# Substitutions in a minibinder against an F5/8 type C domain-containing protein

The target is an F5/8 type C domain-containing protein from Agaricomycetes.

Target sequence: MVNEGLVSLIDSGTILKVSSTLDKSTGKKHLVDGSQETCWTSQQGLPQFVQINFTEKTVLPKRISLTFQGGFVGTSCKVLAVSSTSNDPKNWQPFTAIYPENVNRQQTFDLSYDAETWEKGITSLKLVFEESSDFFGRITIYDLKLEGTVVQTE

Starting binder sequence: MLTVAELQALRDELREIRRQGRTDLRELLIALINASRGVLAETEDPEDVDKLRTIINDAAALSGMPAQEVVKLGIKLRREAREKEARRRQ

A model of the two together, with the target as the first chain:
Amino acid sequence: MVNEGLVSLIDSGTILKVSSTLDKSTGKKHLVDGSQETCWTSQQGLPQFVQINFTEKTVLPKRISLTFQGGFVGTSCKVLAVSSTSNDPKNWQPFTAIYPENVNRQQTFDLSYDAETWEKGITSLKLVFEESSDFFGRITIYDLKLEGTVVQTE
Amino acid sequence: MLTVAELQALRDELREIRRQGRTDLRELLIALINASRGVLAETEDPEDVDKLRTIINDAAALSGMPAQEVVKLGIKLRREAREKEARRRQ
């Protein structure tokens, strides 16, 4: 039986890594701090990434919500994951893909991936933005939410 | 005064022209920003507000405005949009 309740997968133990940061006022902590006036902004150039490590738990992500700055939107995003069964914490494998629109409003994506392949859950997720609405390949994200289930382990 | 749809079409055309070559569009992009800000001041529909904010941010970035200034502009317009929505819901 599958647990149908979705919970936030980002908590105080979650470790975020980003590919680049425009300056110290636009750092990665602003992806999840809940502030209306703070953001993460990358340096110019593609690809850019956001990496999420789920310390002390294994998860099955189901839904992601992103609020970009219109004009600085990651419009083609490969989603990679590391399986909980992998011995290598850097064994990134294709999980799914999302294609955000160039808008300011929050966008929510139901993550579509092969349930059998990923049934044991993941330990890390990586959003790899390969395209941007910005001519110079920059990305600005005001808020990132990730929801799903925690995989029961022995 | 241009409509939101006409401003979007102009932004799309200027982006395509810049993508195709090294054409200096700074003055046209500044004019697009100013026209879009004028329409935004009179606009209450949330979807149109979102479109106008995006047009302004796109044009600012394409014009060569420093990245930090474009981010500050985006934050300012985001705050103003939230204030408009709060008034609209009253």

All structures and binding outcomes described here are computed, and none has been tested by experiment.

## Ala67 to Gly and Arg82 to Lys

Both positions lie in binder helix 4. Ala67 rests against target Leu22 and Arg138, while Arg82 hydrogen-bonds to target Gln36. The model predicts greatly impaired binding relative to the starting design, which remains the parent, meaning the best design so far.

The variant cannot be placed reliably on the target. Glycine removes a contacting methyl group and may loosen the helix, and lysine has less reach than arginine, but either change could be responsible.

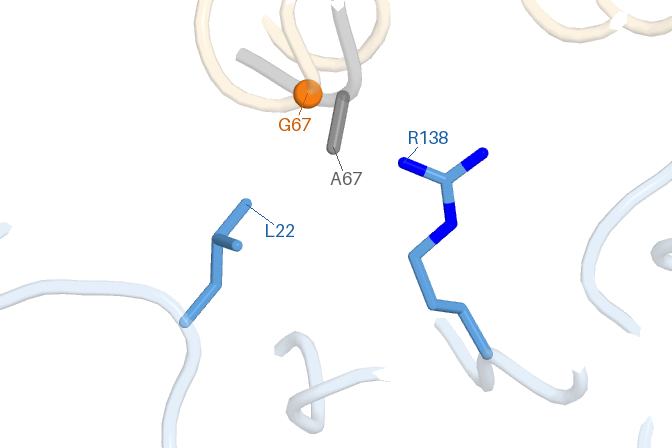
Ala67 to Gly, with the old side chain in gray, the new residue in orange, and target Leu22 and Arg138 in blue. The close-ups each come from a single predicted structure, whose polar contacts are dashed; the text counts only contacts that most of the models share.

## Thr54 to His

Thr54, in binder helix 3, sits against target Gly70 and hydrogen-bonds to target Asn104. The computed call for histidine is far worse.

No dependable bound arrangement emerges. A plausible inference is that the imidazole ring is too large for a position so close to the target backbone.

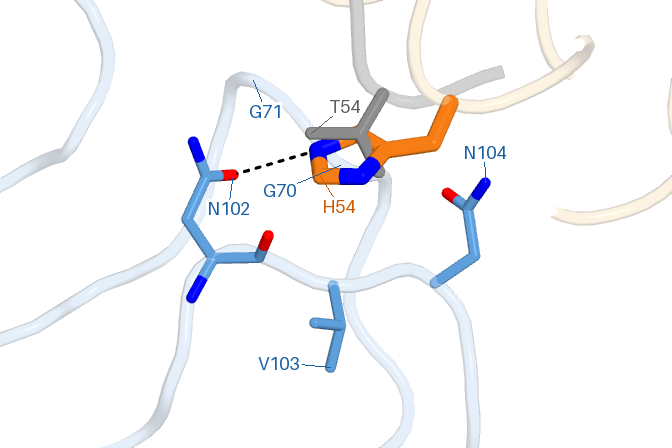
Thr54 to His beside target Gly70, Gly71 and Asn104.

## Asp58 to Gln

Asp58, one turn along the same helix, only grazes target Gly71 and Asn102. The glutamine variant is predicted to engage the target much more strongly than the parent does, and becomes the new parent.

Gln58 settles against Gly71 and hydrogen-bonds to Asn102 and the backbone of target Ser133. Its extra methylene probably brings these loops within reach, and its neutral amide can donate hydrogen bonds, which a carboxylate cannot.

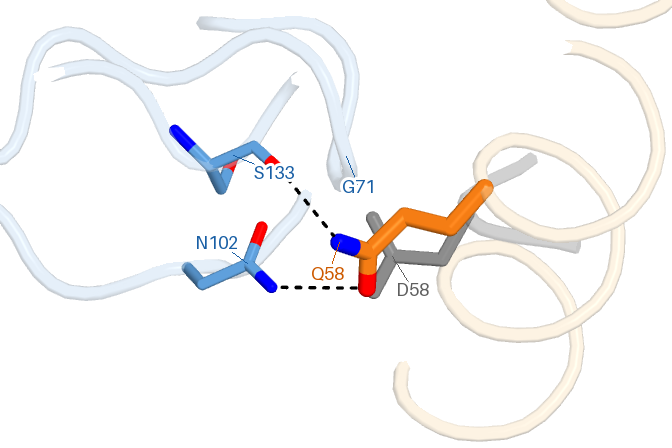
Asp58 to Gln with target Gly71, Asn102 and Ser133.

## Leu10 to Arg

Leu10, in binder helix 1, has no persistent contact with the target. Arginine here is predicted to be roughly neutral for binding, so the parent stays.

Arg10 also finds no lasting partner on the target, which fits the outcome.

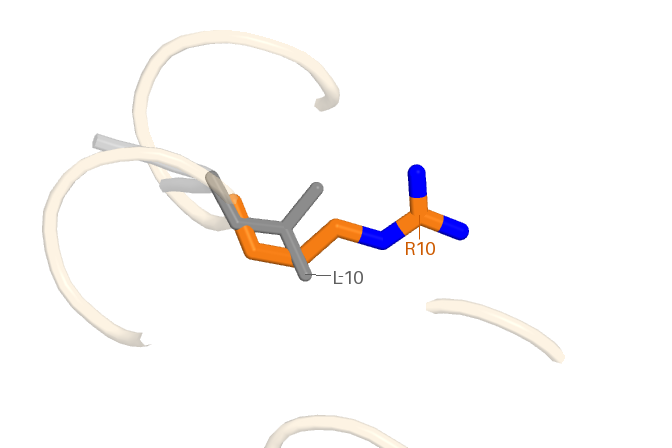
Leu10 to Arg, with no target residue near enough to show.

## Gly38 to Ala

Gly38 lies in binder helix 2, off the interface. With alanine, the model reports essentially unaltered binding, and the substitution is set aside.

Ala38 remains out of contact. Alanine generally suits a helix better than glycine, but no clear benefit shows here.

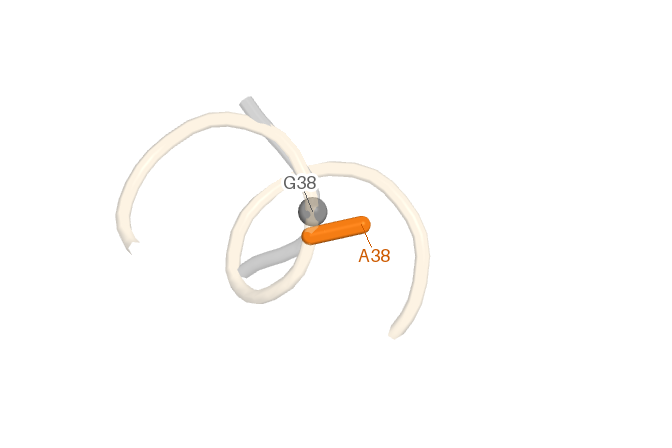
Gly38 to Ala, with no target residue close by.

## Leu10 to Arg and Gly38 to Ala

This design combines the two preceding substitutions, both outside the interface. The predicted call is better, and both are carried forward alongside Gln58.

Neither new residue holds a contact with the target, so contacts do not explain the gain. Small effects on the binder's fold or surface charge may add up, although neither substitution helps clearly alone.

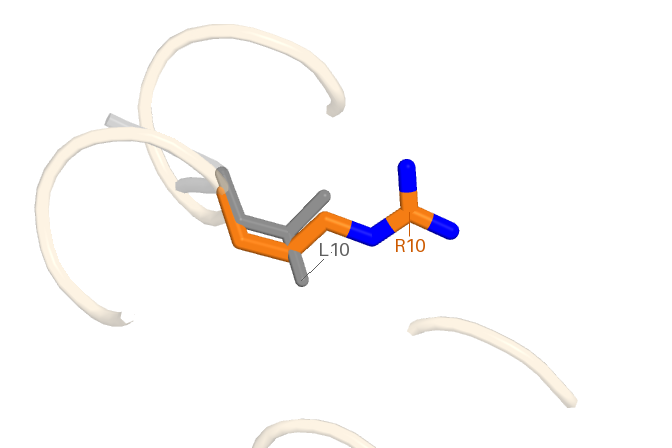
Leu10 to Arg in the paired design, with no target residue in range.

## Asp50 to Gly

Asp50, in binder helix 3, lies against target Val103 and Asn104. Its side chain hydrogen-bonds to the Asn104 side chain and to the target backbone at Asn104 and Arg105. The glycine variant is expected to engage the target far less strongly than the parent and is dropped.

At this position, only the hydrogen bond from the binder backbone to Asn104 survives. Binder Asn57 also loses its bond to target Gly70, though it gains one to Gln69, and binder Glu47 forms a salt bridge with Arg105. These additions apparently cannot replace a carboxylate fitted to the target loop.

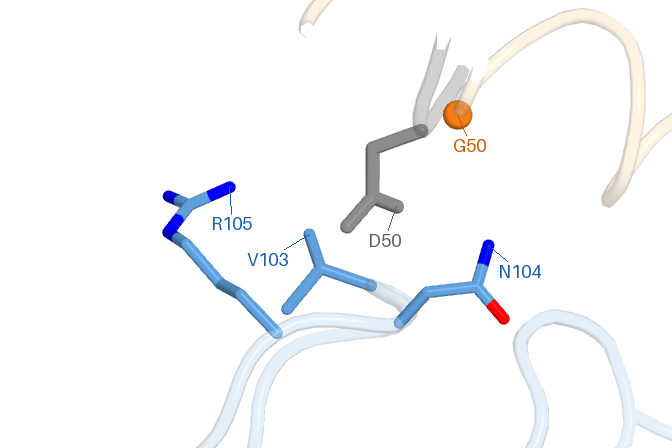
Asp50 to Gly facing target Val103, Asn104 and Arg105.

## Asp50 to Leu and Arg78 to Ile

Binder Asp50 holds the loop just described. Arg78, in helix 4, hydrogen-bonds to the side chain and backbone of target Gln36 and leans on target Tyr142. The pair is predicted to be highly unfavorable for binding and is not kept.

The model finds no trustworthy docking. Neither hydrocarbon side chain can make hydrogen bonds, which probably matters, though the cost cannot be divided between them.

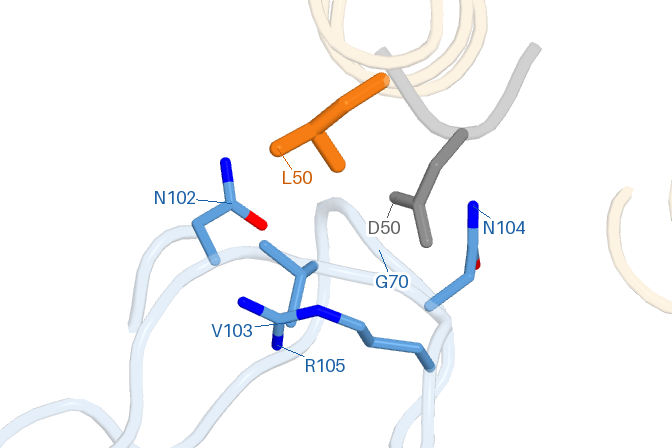
Asp50 to Leu near target Val103, Asn104 and Arg105.

## Gln68 to Trp and Arg82 to Asn

In the parent's helix 4, Gln68 touches target Leu22 and Arg82 touches target Gln36. The model output for this pair is impaired binding, and the parent stands.

Trp68 merely brushes target Leu22 and Asp23. Asn82 hydrogen-bonds to Gln36, and the backbone of binder Gly74 gains a bond to target Tyr142. Looser packing at Leu22 may outweigh these bonds, but the shorter, uncharged residue at 82 could also contribute.

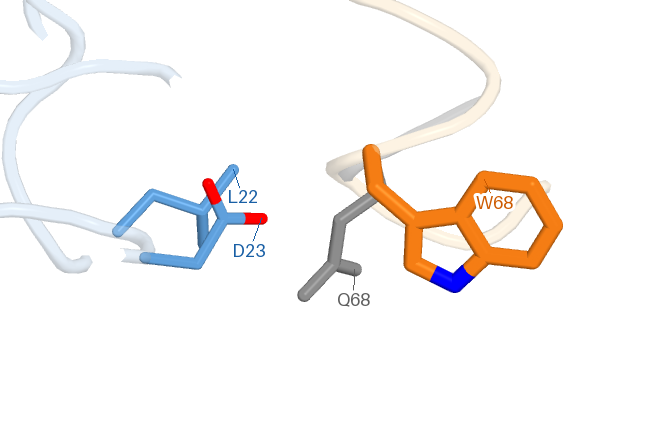
Gln68 to Trp beside target Leu22 and Asp23.

## Arg79 to Asp

Arg79, in binder helix 4, makes only glancing contact with target Glu37. For aspartate, the computed call is far worse, so arginine stays.

The bound geometry is too uncertain to read. The likely cause is repulsion, since the substitution puts a negative charge near Glu37. A residue can matter electrostatically even when it has little direct contact.

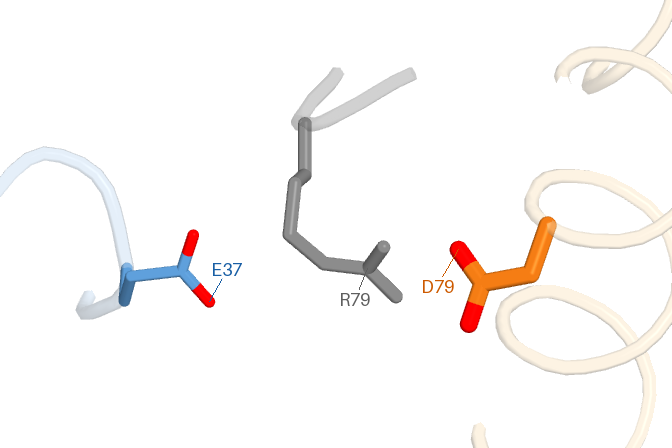
Arg79 to Asp, overlaid on the parent's pose, near target Glu37.

## Val71 to Tyr and Arg82 to His

On binder helix 4, Val71 meets target Thr41 and Arg82 meets target Gln36. This variant is predicted to engage the target less strongly than the parent and is not adopted.

Tyr71 leaves Thr41 for target Leu22, Thr26 and Cys39, and hydrogen-bonds to Ser25. His82 touches and hydrogen-bonds to Gln36, while binder Ile75 loses its backbone bond to target Tyr142. The bulky tyrosine may shift the helix despite its added contacts, though its effect is not isolated.

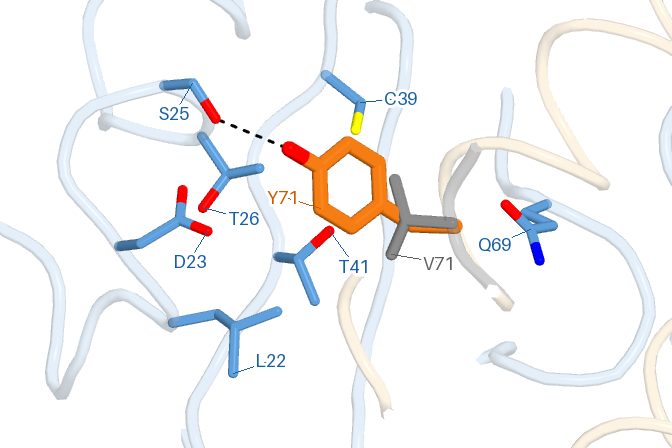
Val71 to Tyr among target Leu22, Ser25, Thr26, Cys39 and Thr41.

## Asp50 to His

Here histidine replaces the binder carboxylate that bonds to target Asn104 and Arg105. The substitution is modelled as strongly unfavorable for binding, and Asp50 is retained.

His50 contacts both residues and keeps its own backbone bond, but the side-chain hydrogen bonds vanish. Binder Arg18, Asn57 and Gln58 also lose interactions, although the salt bridge from binder Glu47 to Arg105 appears again. Taken with glycine and leucine, this suggests that the loop needs a compact hydrogen-bond acceptor and that filling the space is not enough.

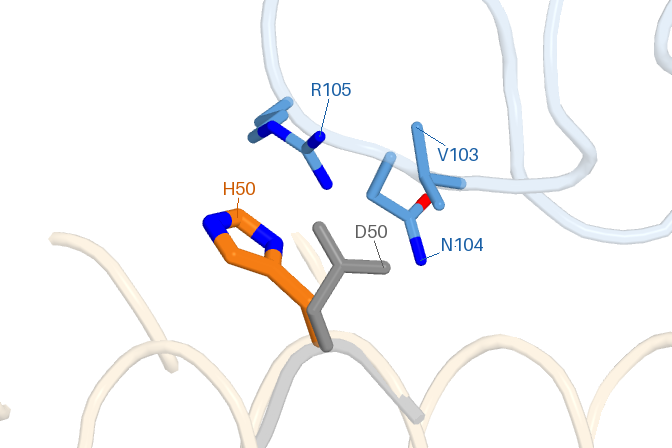
Asp50 to His with target Val103, Asn104 and Arg105.

## Thr54 to Ser and Gln68 to Arg

Binder Thr54 contacts target Gly70 and Asn104, and binder Gln68 rests on target Leu22. The model predicts severely impaired binding for the pair, leaving the parent unchanged.

Ser54 keeps threonine's contacts, whereas Arg68 only skims target Leu22 and Asp23. Binder Asn57 gains contact with target Phe72, but the bonds from binder Gln58 to Asn102 and from the binder's Ile75 backbone to Tyr142 are lost. Either the missing methyl group or the weaker Leu22 contact could alter how the helices sit.

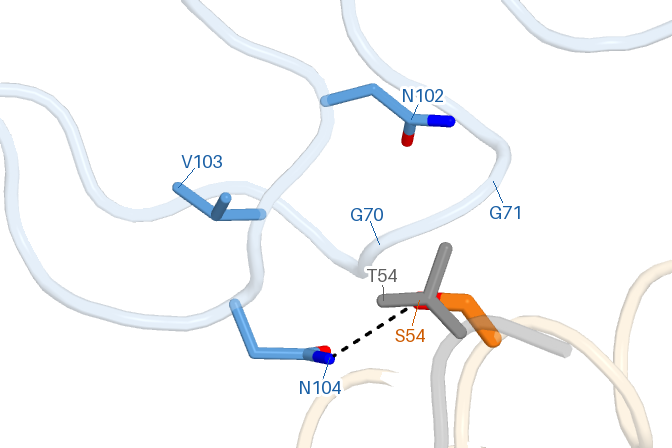
Thr54 to Ser beside target Gly70, Asn102 and Asn104.

## Leu29 to Ala and Ile75 to Leu

Leu29, in binder helix 2, has no stable target contact. Ile75, in helix 4, lies against target Glu37 and Tyr142 and bonds to the latter through its backbone. The predicted call is better, and this design becomes the parent.

Ala29 stays off the interface. Leu75 lacks the backbone bond but reaches target Thr38 as well as Glu37 and Tyr142. Binder Asn57 adds a hydrogen bond to Gln69 and contact with Phe72, and binder Leu62 meets Phe136. Moving the side-chain branch away from the backbone at 75 may improve the fit, but Ala29 could share the credit.

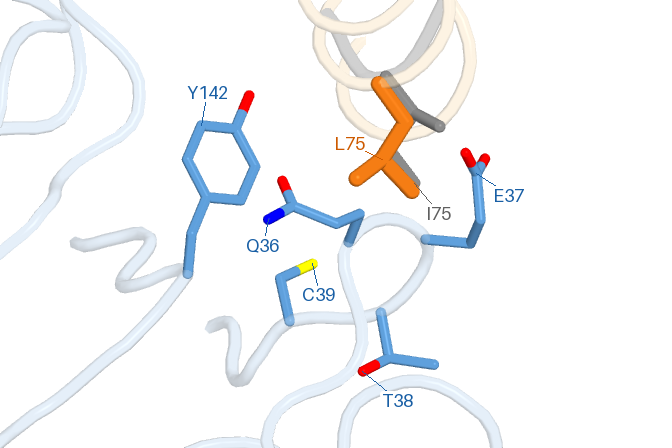
Ile75 to Leu with target Glu37, Thr38 and Tyr142.

## Leu75 to Gln

Binder Leu75 now spans target Glu37, Thr38 and Tyr142. The glutamine variant is expected to engage the target about as strongly as the parent, so leucine stays.

Gln75 keeps the Tyr142 contact and hydrogen-bonds to the Glu37 backbone. Elsewhere, binder Ala61 and Arg79 gain packing, while hydrogen bonds to target Gln69 and Tyr142 disappear. Gains and losses seem to balance.

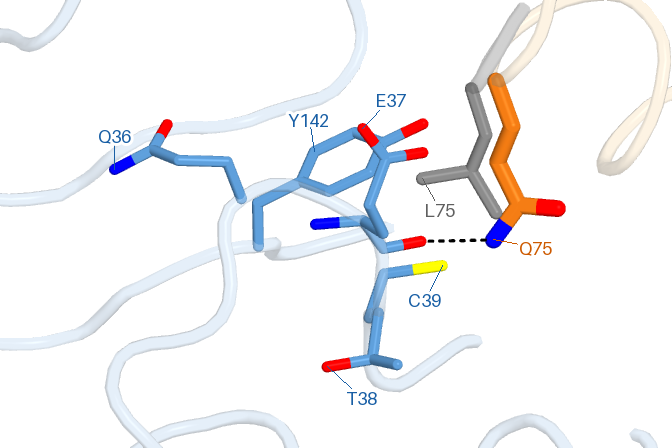
Leu75 to Gln with target Glu37, Thr38 and Tyr142.

## Arg11 to Ser and Arg18 to Leu

In binder helix 1, Arg11 scarcely reaches target Asn102, while Arg18 lies against target Phe135 and hydrogen-bonds to its backbone. The pair is predicted to be very unfavorable for binding and is discarded.

Neither replacement maintains a target contact. Binder Arg15 and Leu62 also leave Phe135, and Gln58 loses its bond to target Ser133. This pattern points toward Arg18 as a support for that loop, although no design separates it from Arg11.

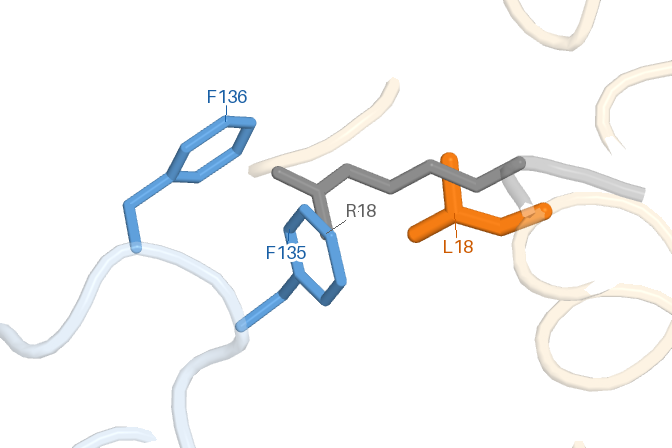
Arg18 to Leu near target Phe135 and Phe136.

## The best design and what the target favors

The best design carries Leu10 to Arg, Leu29 to Ala, Gly38 to Ala, Asp58 to Gln and Ile75 to Leu. Its predicted binding is far better than that of the start.

Final binder sequence: MLTVAELQARRDELREIRRQGRTDLRELAIALINASRAVLAETEDPEDVDKLRTIINQAAALSGMPAQEVVKLGLKLRREAREKEARRRQ

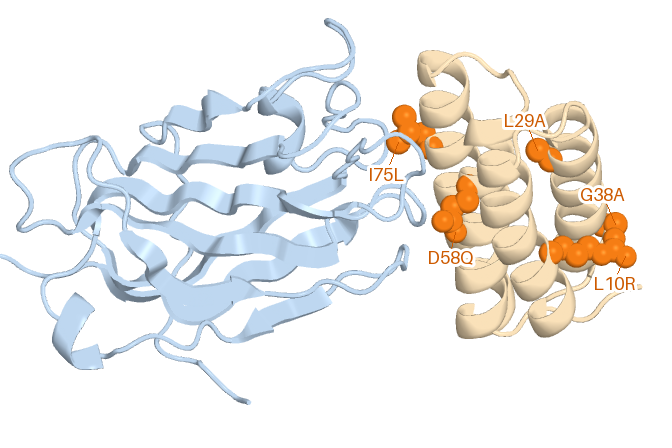
The final complex, with the target pale blue, the binder pale orange, and side chains that differ from the start as orange spheres.

The predictions favor well-sized polar side chains on binder helix 3. Asp50, Arg53 and Thr54 gather around target Asn104, Asn57 meets Gln69 and Gly70, and Gln58 bridges Asn102 and Ser133. Nearby, binder Arg15, Arg18 and Leu62 cover target Phe135.

On helix 4, they favor Ala67 and Gln68 against target Leu22, compact valines at 70 and 71 against Phe72 and Thr41, and leucine or glutamine at 75 against Tyr142. Binder arginines at 78, 79 and 82 complement target Gln36 and Glu37, with the latter two forming salt bridges to Glu37 in the final model.

The clearest things to avoid, by these predictions, are losing the carboxylate at binder position 50, a ring as large as histidine at 54, and negative charge at 79. Bulky replacements at 68 or 71 and removal of Arg18 or Arg78 also look costly, though that evidence comes only from paired substitutions.